Client: The target is an oxidoreductase molybdopterin-binding domain-containing protein from Hyphomicrobiales.

Target sequence: MQPFTRQLVHVLATIIALMSQIPAASAQHDDPSTLMIEKAPGKVLMSYTVEELKRAFPIHERVTPTPWMSRDQKIEFRGPYLKDLLTKYLPYATSIEILAYNGFSSILKREEIDSYKPILAIERRCDDNDRKRGSCTADQDYRPLQLEDGGPMFLVWPLDELPPSYIPARNAIWVWFVVAVRANDE

Starting minibinder: MSELEKRIAELEAEREDILAQMADAADVDDSMSEEEKKQKEELYKVLMKKYPMVGLEIHELKKKLRQQ

In silico complex, binder last:
């Protein structure tokens, strides 16, 4: 079997995962600032606004590039560990579906979440451009994620700790506009 | 077909085109030069940023259509 055929299959699987968004884009997930935690499709266990997440869970930092930027550049993101949400509400799930406001969904294995501890990022450190355009004041260290950042909720991973085989093949795990975390074990 | 429905259809066609370009950009084999492989990788990264934004616009328009 030629390497070309195997690479095409991997890319198609990634693209197919991106295209399987229709069930995830329901009227129930029409508020990009609210996270639903679900036992199964339509079985909501809990919901959180961004502010409720900040009060309910410890906030952690991830200083990392994203796959779409230069590896020499890093952003400091802040948010709860996804692992902490799972421990509280979905402790036995081994497969997790992450749903996005734009209808995209991605399937994660529990092992990669536990191993790499991605955060559900809700804030980032202000940069010079943010201050120039008025998105941050001079004294402000962090700002909420905007749509242009992939916010209000963006699943962020420690890029330099991921296996090299993850890039680009698993770029789908970097989910923008997160609106739901759902058990996918059936 | 309403103007909103026509715009949604245009965006869905654009999303399909982006997806086809992503598949082509990911189609790399050992006979390609390192320069060509790198160019395809950079195009793929650009398309990966565009794809979710087109999807977001489609979702917003469909939401608007439901509310009419």
């Amino acid at each position: 079997m030629q390497p070309f055929t195997r690479q095409l299959v991997h890319v198609l699987a990634t693209i197919i995962a991106l295209m399987s968004q229709i069930p995830a884009a329901s009227a129930q997930h029409d508020d990009p600032s609210t996270l639903m935690i679900e036992k199964a499709p339509g079985k909501v266990l809990m919901s959180y606004t961004v502010e409720e997440l900040k009060r309910a869970f410890p906030i952690h930092e991830r200083v990392t590039p994203t796959p779409w930027m230069s590896r020499d550049q890093k952003i400091e993101f802040r948010g709860p560990y996804l692992k902490d949400l799972l421990t509280k509400y979905l402790p036995y799930a081994t497969s997790i579906e992450i749903l996005a406001y734009n209808g995209f969904s991605s399937i994660l294995k529990r092992e990669e979440i536990d191993s790499y501890k991605p955060i559900l990022a809700i804030e980032r450190r202000c940069d010079d451009n943010d201050r120039k355009r008025g998105s941050c004041t001079a004294d402000q260290d962090y700002r909420p994620l905007q749509l242009e950042d992939g916010g209000p909720m963006f699943l962020v991973w420690p890029l330099d700790e991921l296996p090299p085989s993850y890039i680009p093949a698993r770029n789908a795990i970097w989910v923008w506009f997160v609106v739901a975390v759902r058990a996918n074990d059936e | 077909m309403s103007e909103l429905e026509k715009r949604i259809a245009e965006l869905e066609a654009e999303r399909e085109d982006i997806l086809a370009q992503m598949a082509d950009a990911a189609d790399v084999d050992d006979s390609m030069s390192e320069e060509e492989k790198k160019q395809k990788e950079e195009l793929y990264k650009v398309l990966m940023k565009k794809y979710p934004m087109v999807g977001l616009e489609i979702h917003e328009l469909k939401k608007k259509l439901r509310q009419q």

Consultant: All structures and binding outcomes here are computed, not measured in an assay.

Client: Binder Ala26 grazes target Val11. Is Ala26→Glu better, worse or the same for binding?

Consultant: Predicted to be about the same, so the parent sequence stays. Glu26 only brushes target Pro168, probably adding little.

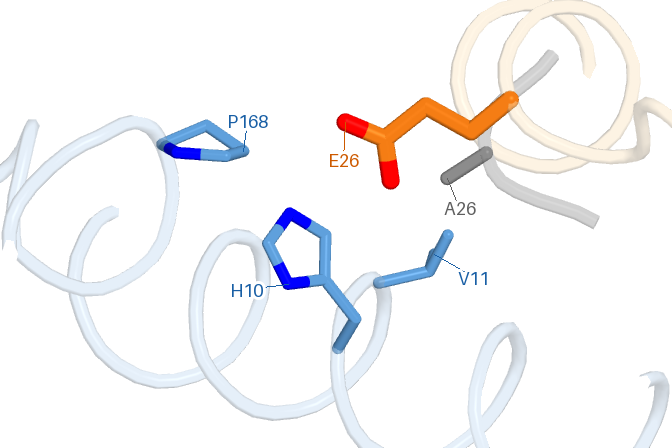
Ala26→Glu near target Val11 and Pro168, with the old side chain gray, the new orange and target residues blue. Here and below, any dashes link polar atoms that lie close in one sampled model; the description keeps to bonds found in a majority of the models.

Client: Verdict on Val28→Asn, Pro52→Asn and His59→Tyr?

Consultant: Loop residue Val28 has no steady contact. In the second helix, Pro52 packs against target Trp176 and hydrogen-bonds through its backbone to Asn102, while His59 hydrogen-bonds to target Asp30 and Tyr101's backbone. Strongly detrimental, as predicted, with no reliable placement. Disturbing those bonds may be responsible.

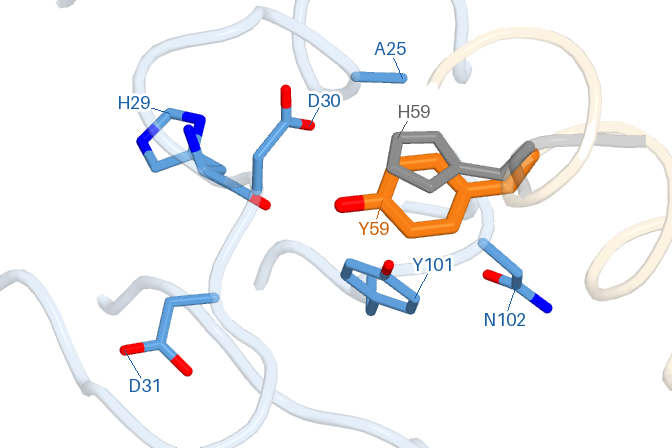
His59→Tyr near target Asp30, Tyr101 and Asn102.

Client: Do Leu19→Ile, Met22→Leu and Asp27→Glu improve binding? Only Leu19 has a steady contact, target Met19.

Consultant: No, predicted binding is about level. None of the replacements holds a contact, suggesting that the Met19 packing is dispensable.

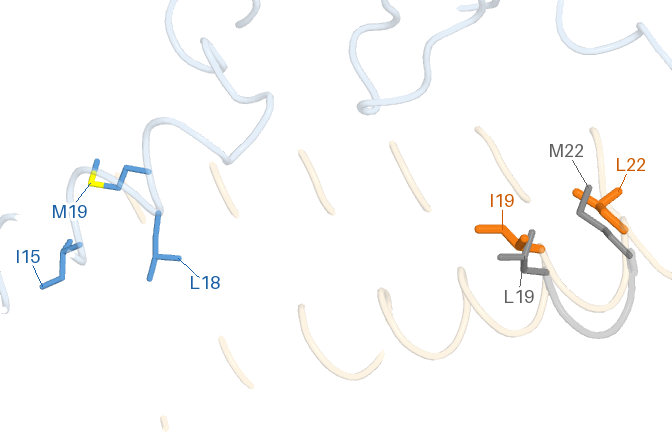
Leu19→Ile and Met22→Leu near target Ile15 and Met19.

Client: Tyr51 just skims target Met19. Is Tyr51→Leu better, worse or the same?

Consultant: Much worse in the prediction, with no dependable binding arrangement. That slight contact doesn't explain it; the ring might support the binder's own fold.

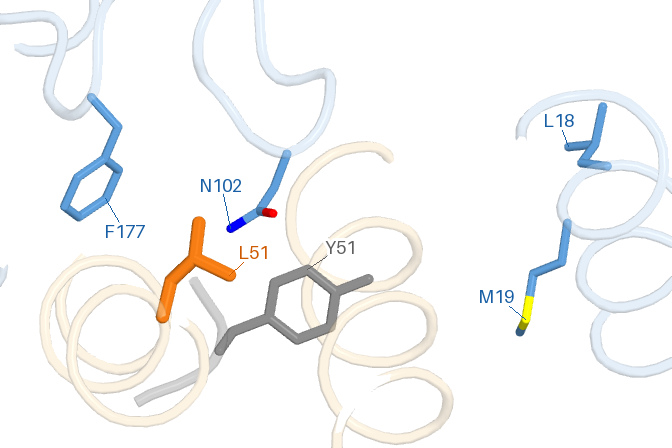
Tyr51→Leu near target Met19, Asn102 and Phe177.

Client: Verdict on Arg15→His, Leu56→Glu and Glu60→Lys?

Consultant: Arg15 has no steady contact, Leu56 nestles against target Tyr101, Leu147 and Phe177, and Glu60 hydrogen-bonds to that tyrosine. The computed effect is very detrimental, leaving placement uncertain. Putting charge in a hydrophobic patch and reversing another nearby are both plausible causes.

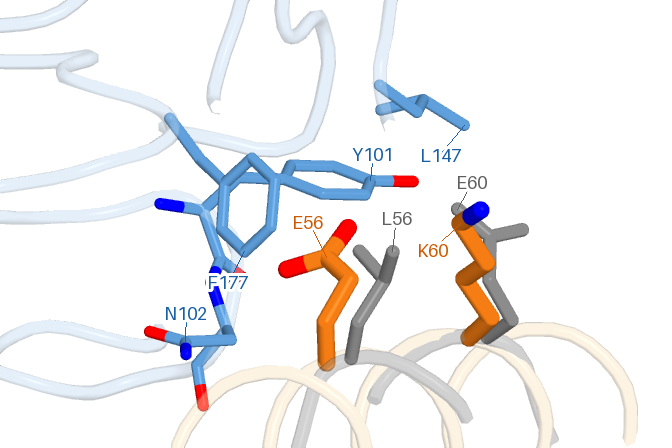
Leu56→Glu and Glu60→Lys near target Tyr101, Leu147 and Phe177.

Client: Are Leu19→Phe, Lys49→Asp and Glu60→Asp an improvement? The originals touch target Met19, Trp68 and Tyr101, respectively.

Consultant: No, a large predicted regression, without a credible complex. The short aspartates may fail to reach the target's rings, though no edit is isolated.

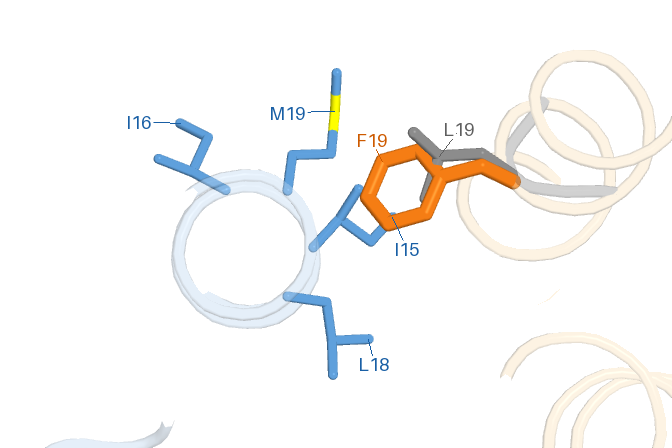
Leu19→Phe near target Ile15 and Met19.

Client: Leu19, Ala26 and Tyr44 meet target Met19, Val11 and Pro168. Is the design with Leu19→Arg, Ala26→Val and Tyr44→Arg better, worse or the same?

Consultant: Far worse, by prediction, and it finds no clear position. The arginines may suit these nonpolar contacts poorly.

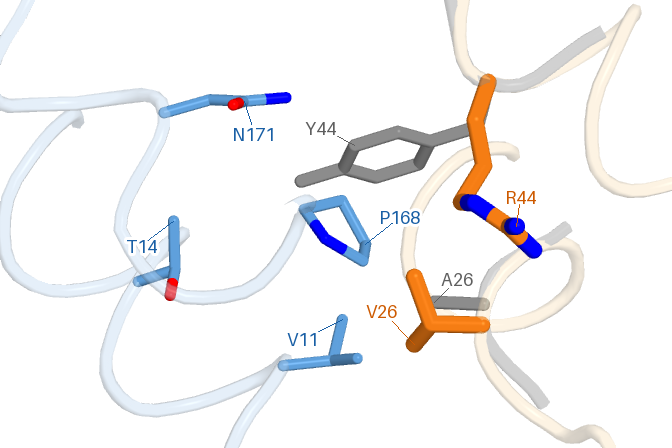
Tyr44→Arg and Ala26→Val near target Val11 and Pro168.

Client: Gly55 lies lightly against target Asn102. Verdict on Gly55→Met?

Consultant: Predicted to be highly detrimental, with no trustworthy fit. There is probably too little room for a long side chain.

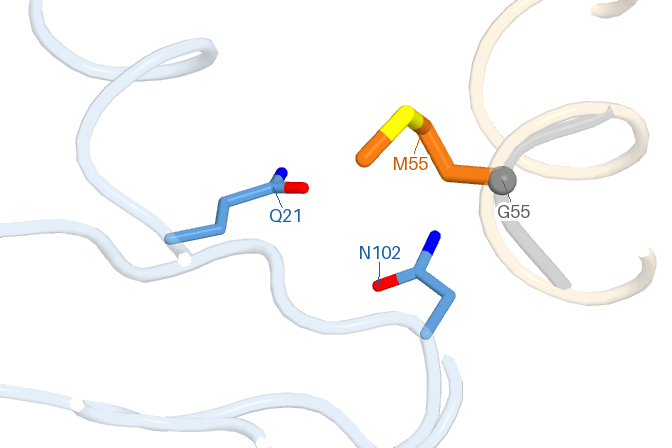
Gly55→Met near target Gln21 and Asn102.

Client: Do Pro52→Phe, His59→Met and Lys63→Asp improve binding?

Consultant: Pro52 and His59 bond to target Asn102, Tyr101 and Asp30 between them, and Lys63 hydrogen-bonds to Tyr101 and Asp30's backbone. No, the prediction is a steep regression with unresolved placement. Methionine cannot replace histidine's hydrogen bonds, and Asp63 might repel target Asp30.

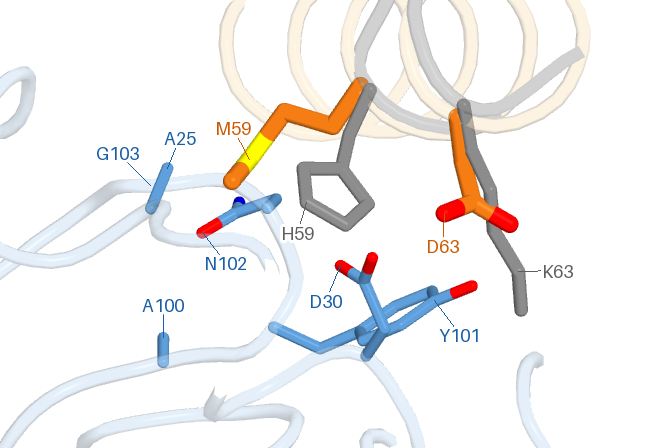
His59→Met and Lys63→Asp near target Asp30, Tyr101 and Asn102.

Client: Ala26 and Gly55 graze target Val11 and Asn102, and Met48 rests on target Trp68. Is the design with Ala26→Trp, Met48→Asp and Gly55→Ser better, worse or the same?

Consultant: Predicted to be far better, and it becomes the parent sequence. The binder shifts position. Trp26 packs against target Pro168 and Ala169, Asp48 hydrogen-bonds to target Trp68 and Asn171 while keeping the Trp68 packing, and Ser55 settles against target Asn102.

A broad ring suits a nonpolar surface, aspartate accepts hydrogen bonds, and serine plausibly fits where methionine could not. The credit is shared, since the edits arrive together.

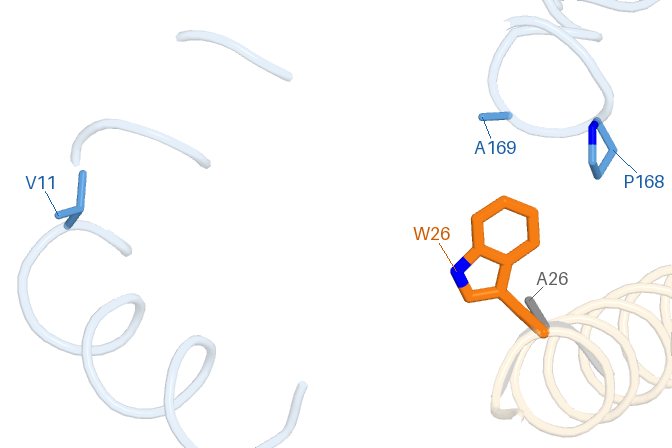
Ala26→Trp near target Val11, Pro168 and Ala169.

Client: Verdict on Lys45→Phe, Lys49→Tyr and His59→Met?

Consultant: Both lysines lie against target Trp68, with Lys49 now also reaching Trp176; His59 bonds to target Tyr101's backbone. Severely detrimental in the model, with no convincing placement. The new rings may crowd Trp68, or the lost hydrogen bond may matter.

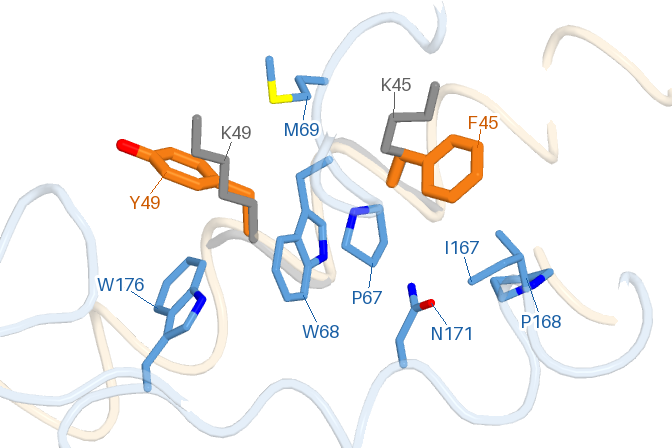
Lys49→Tyr and Lys45→Phe near target Trp68 and Trp176.

Client: Are Lys49→Phe, Lys63→Val and Arg66→Tyr an improvement? Lys49 touches both target tryptophans, Lys63 bonds to target Asp30 and Tyr101, and Arg66 forms a salt bridge with Asp30.

Consultant: No, a major predicted regression, and the complex is uncertain. Removing both positive charges beside target Asp30 is one likely cause.

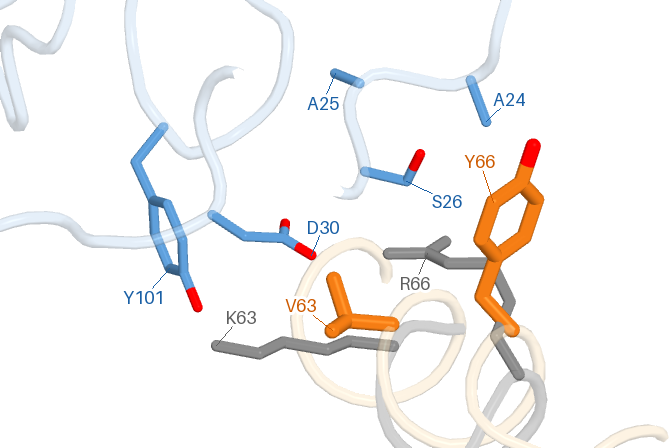
Lys63→Val and Arg66→Tyr near target Asp30 and Tyr101.

Client: Is Lys49→His alone, against target Trp68 and Trp176, better, worse or the same?

Consultant: Better, as predicted, and it is carried into the parent sequence. His49 touches the same tryptophans, so the contacts don't explain the gain. Its compact ring may fit them more snugly. Larger rings here come only with other edits, which clouds the comparison.

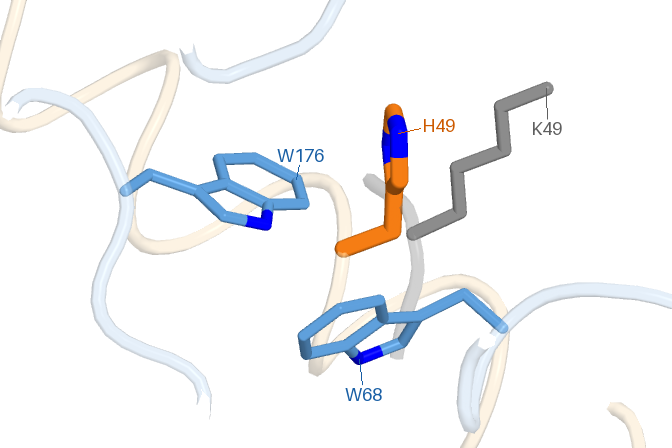
Lys49→His near target Trp68 and Trp176.

Client: Verdict on Tyr44→Met, Lys45→Arg and Glu60→Thr? The originals meet target Pro168, Trp68 and Tyr101, respectively.

Consultant: Computed to be very detrimental, with no settled arrangement. Losing the ring against proline or glutamate's reach toward tyrosine could each contribute.

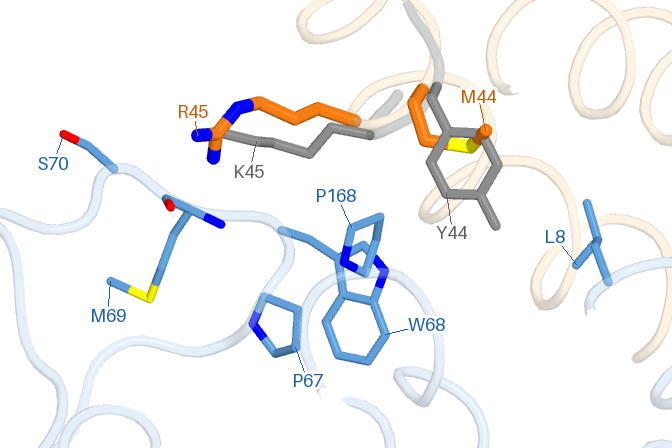
Lys45→Arg and Tyr44→Met near target Trp68 and Pro168.

Client: Do Glu12→Met, Leu56→Ile and Arg66→Ala improve binding? Glu12 has no steady contact, Leu56 touches target Tyr101 and Phe177, and Arg66 pairs with target Asp30.

Consultant: No, predicted binding falls sharply, and placement is unreliable. Alanine cannot form the salt bridge, and isoleucine's branching may fit the rings poorly.

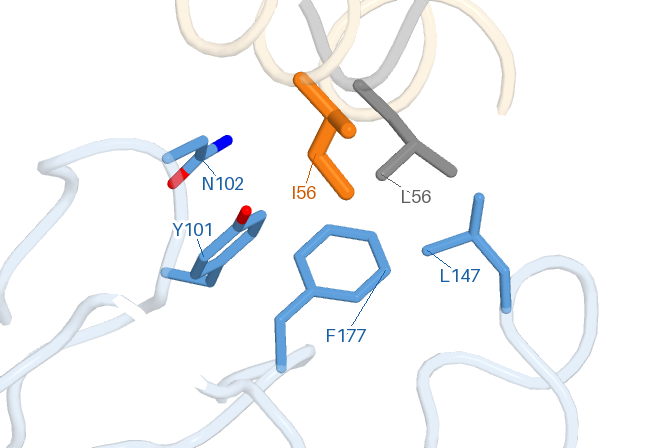
Leu56→Ile near target Tyr101 and Phe177.

Client: Ala23 brushes target Leu8. Is Ala23→Ile better, worse or the same?

Consultant: About the same in the prediction, so it is not kept. Ile23 grazes target Leu12 and binder Leu19 gains packing against target Ile16, apparently to little effect.

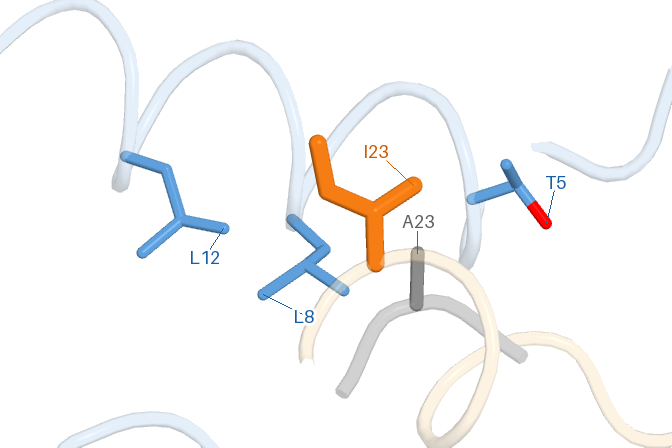
Ala23→Ile near target Leu8 and Leu12.

Client: Verdict on Ala23→Glu, Trp26→Asn and Glu60→Arg?

Consultant: Ala23 skims target Leu8, Trp26 covers target Pro3, Phe4, Pro168 and Ala169, and Glu60 bonds to target Tyr101. Predicted to be strongly detrimental, with no secure fit. Asparagine probably cannot cover tryptophan's surface, though the charge changes may also hurt.

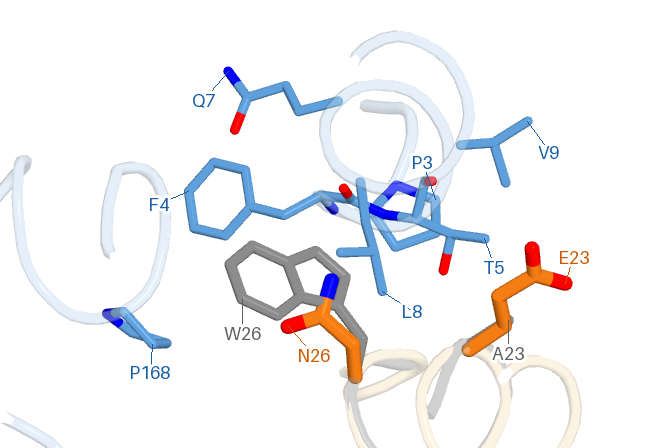
Trp26→Asn and Ala23→Glu near target Phe4, Leu8 and Pro168.

Client: Met22 has no steady target contact. Is Met22→Phe an improvement?

Consultant: No, a large predicted regression, with no reliable complex. The contacts offer no explanation. Leucine is tolerated here in the earlier parent sequence, so the bulkier ring may disturb packing.

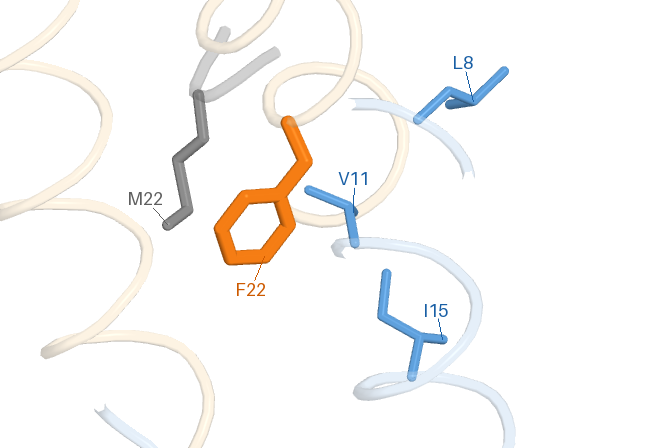
Met22→Phe near target Leu8, Val11 and Ile15.

Client: Which design is best overall?

Consultant: The one carrying Ala26→Trp, Met48→Asp, Lys49→His and Gly55→Ser. It is predicted to bind far better than the start, with a confidently modelled interface.

Final sequence: MSELEKRIAELEAEREDILAQMADAWDVDDSMSEEEKKQKEELYKVLDHKYPMVSLEIHELKKKLRQQ

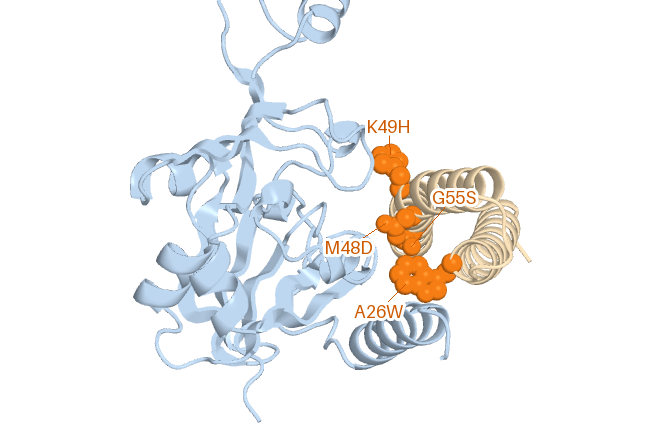
The final complex, with the target pale blue, the binder pale orange and changed side chains as orange spheres.

Client: What does this target want from a binder?

Consultant: The predictions favor an interface carried mostly by the binder's second helix. Against target Trp68, Asn171 and Trp176, they favor Lys45, a hydrogen-bond acceptor like Asp48 and a compact ring like His49. Nonpolar Pro52, Met53 and Leu56 cover the target's aromatic patch of Tyr101, Trp176 and Phe177, with small Ser55 beside target Asn102. His59 and Glu60 hydrogen-bond to target Tyr101, while positive Lys63 and Arg66 face target Asp30. Binder Tyr44 and, from the first helix, Trp26 supply rings around target Pro168.

The clearest edits to avoid are methionine at binder position 55, phenylalanine at 22 and leucine at 51, each predicted to be very harmful alone. Every design replacing Leu56, His59, Glu60, Lys63 or Arg66 also fares badly, but always with other edits, so the case for keeping each is less certain.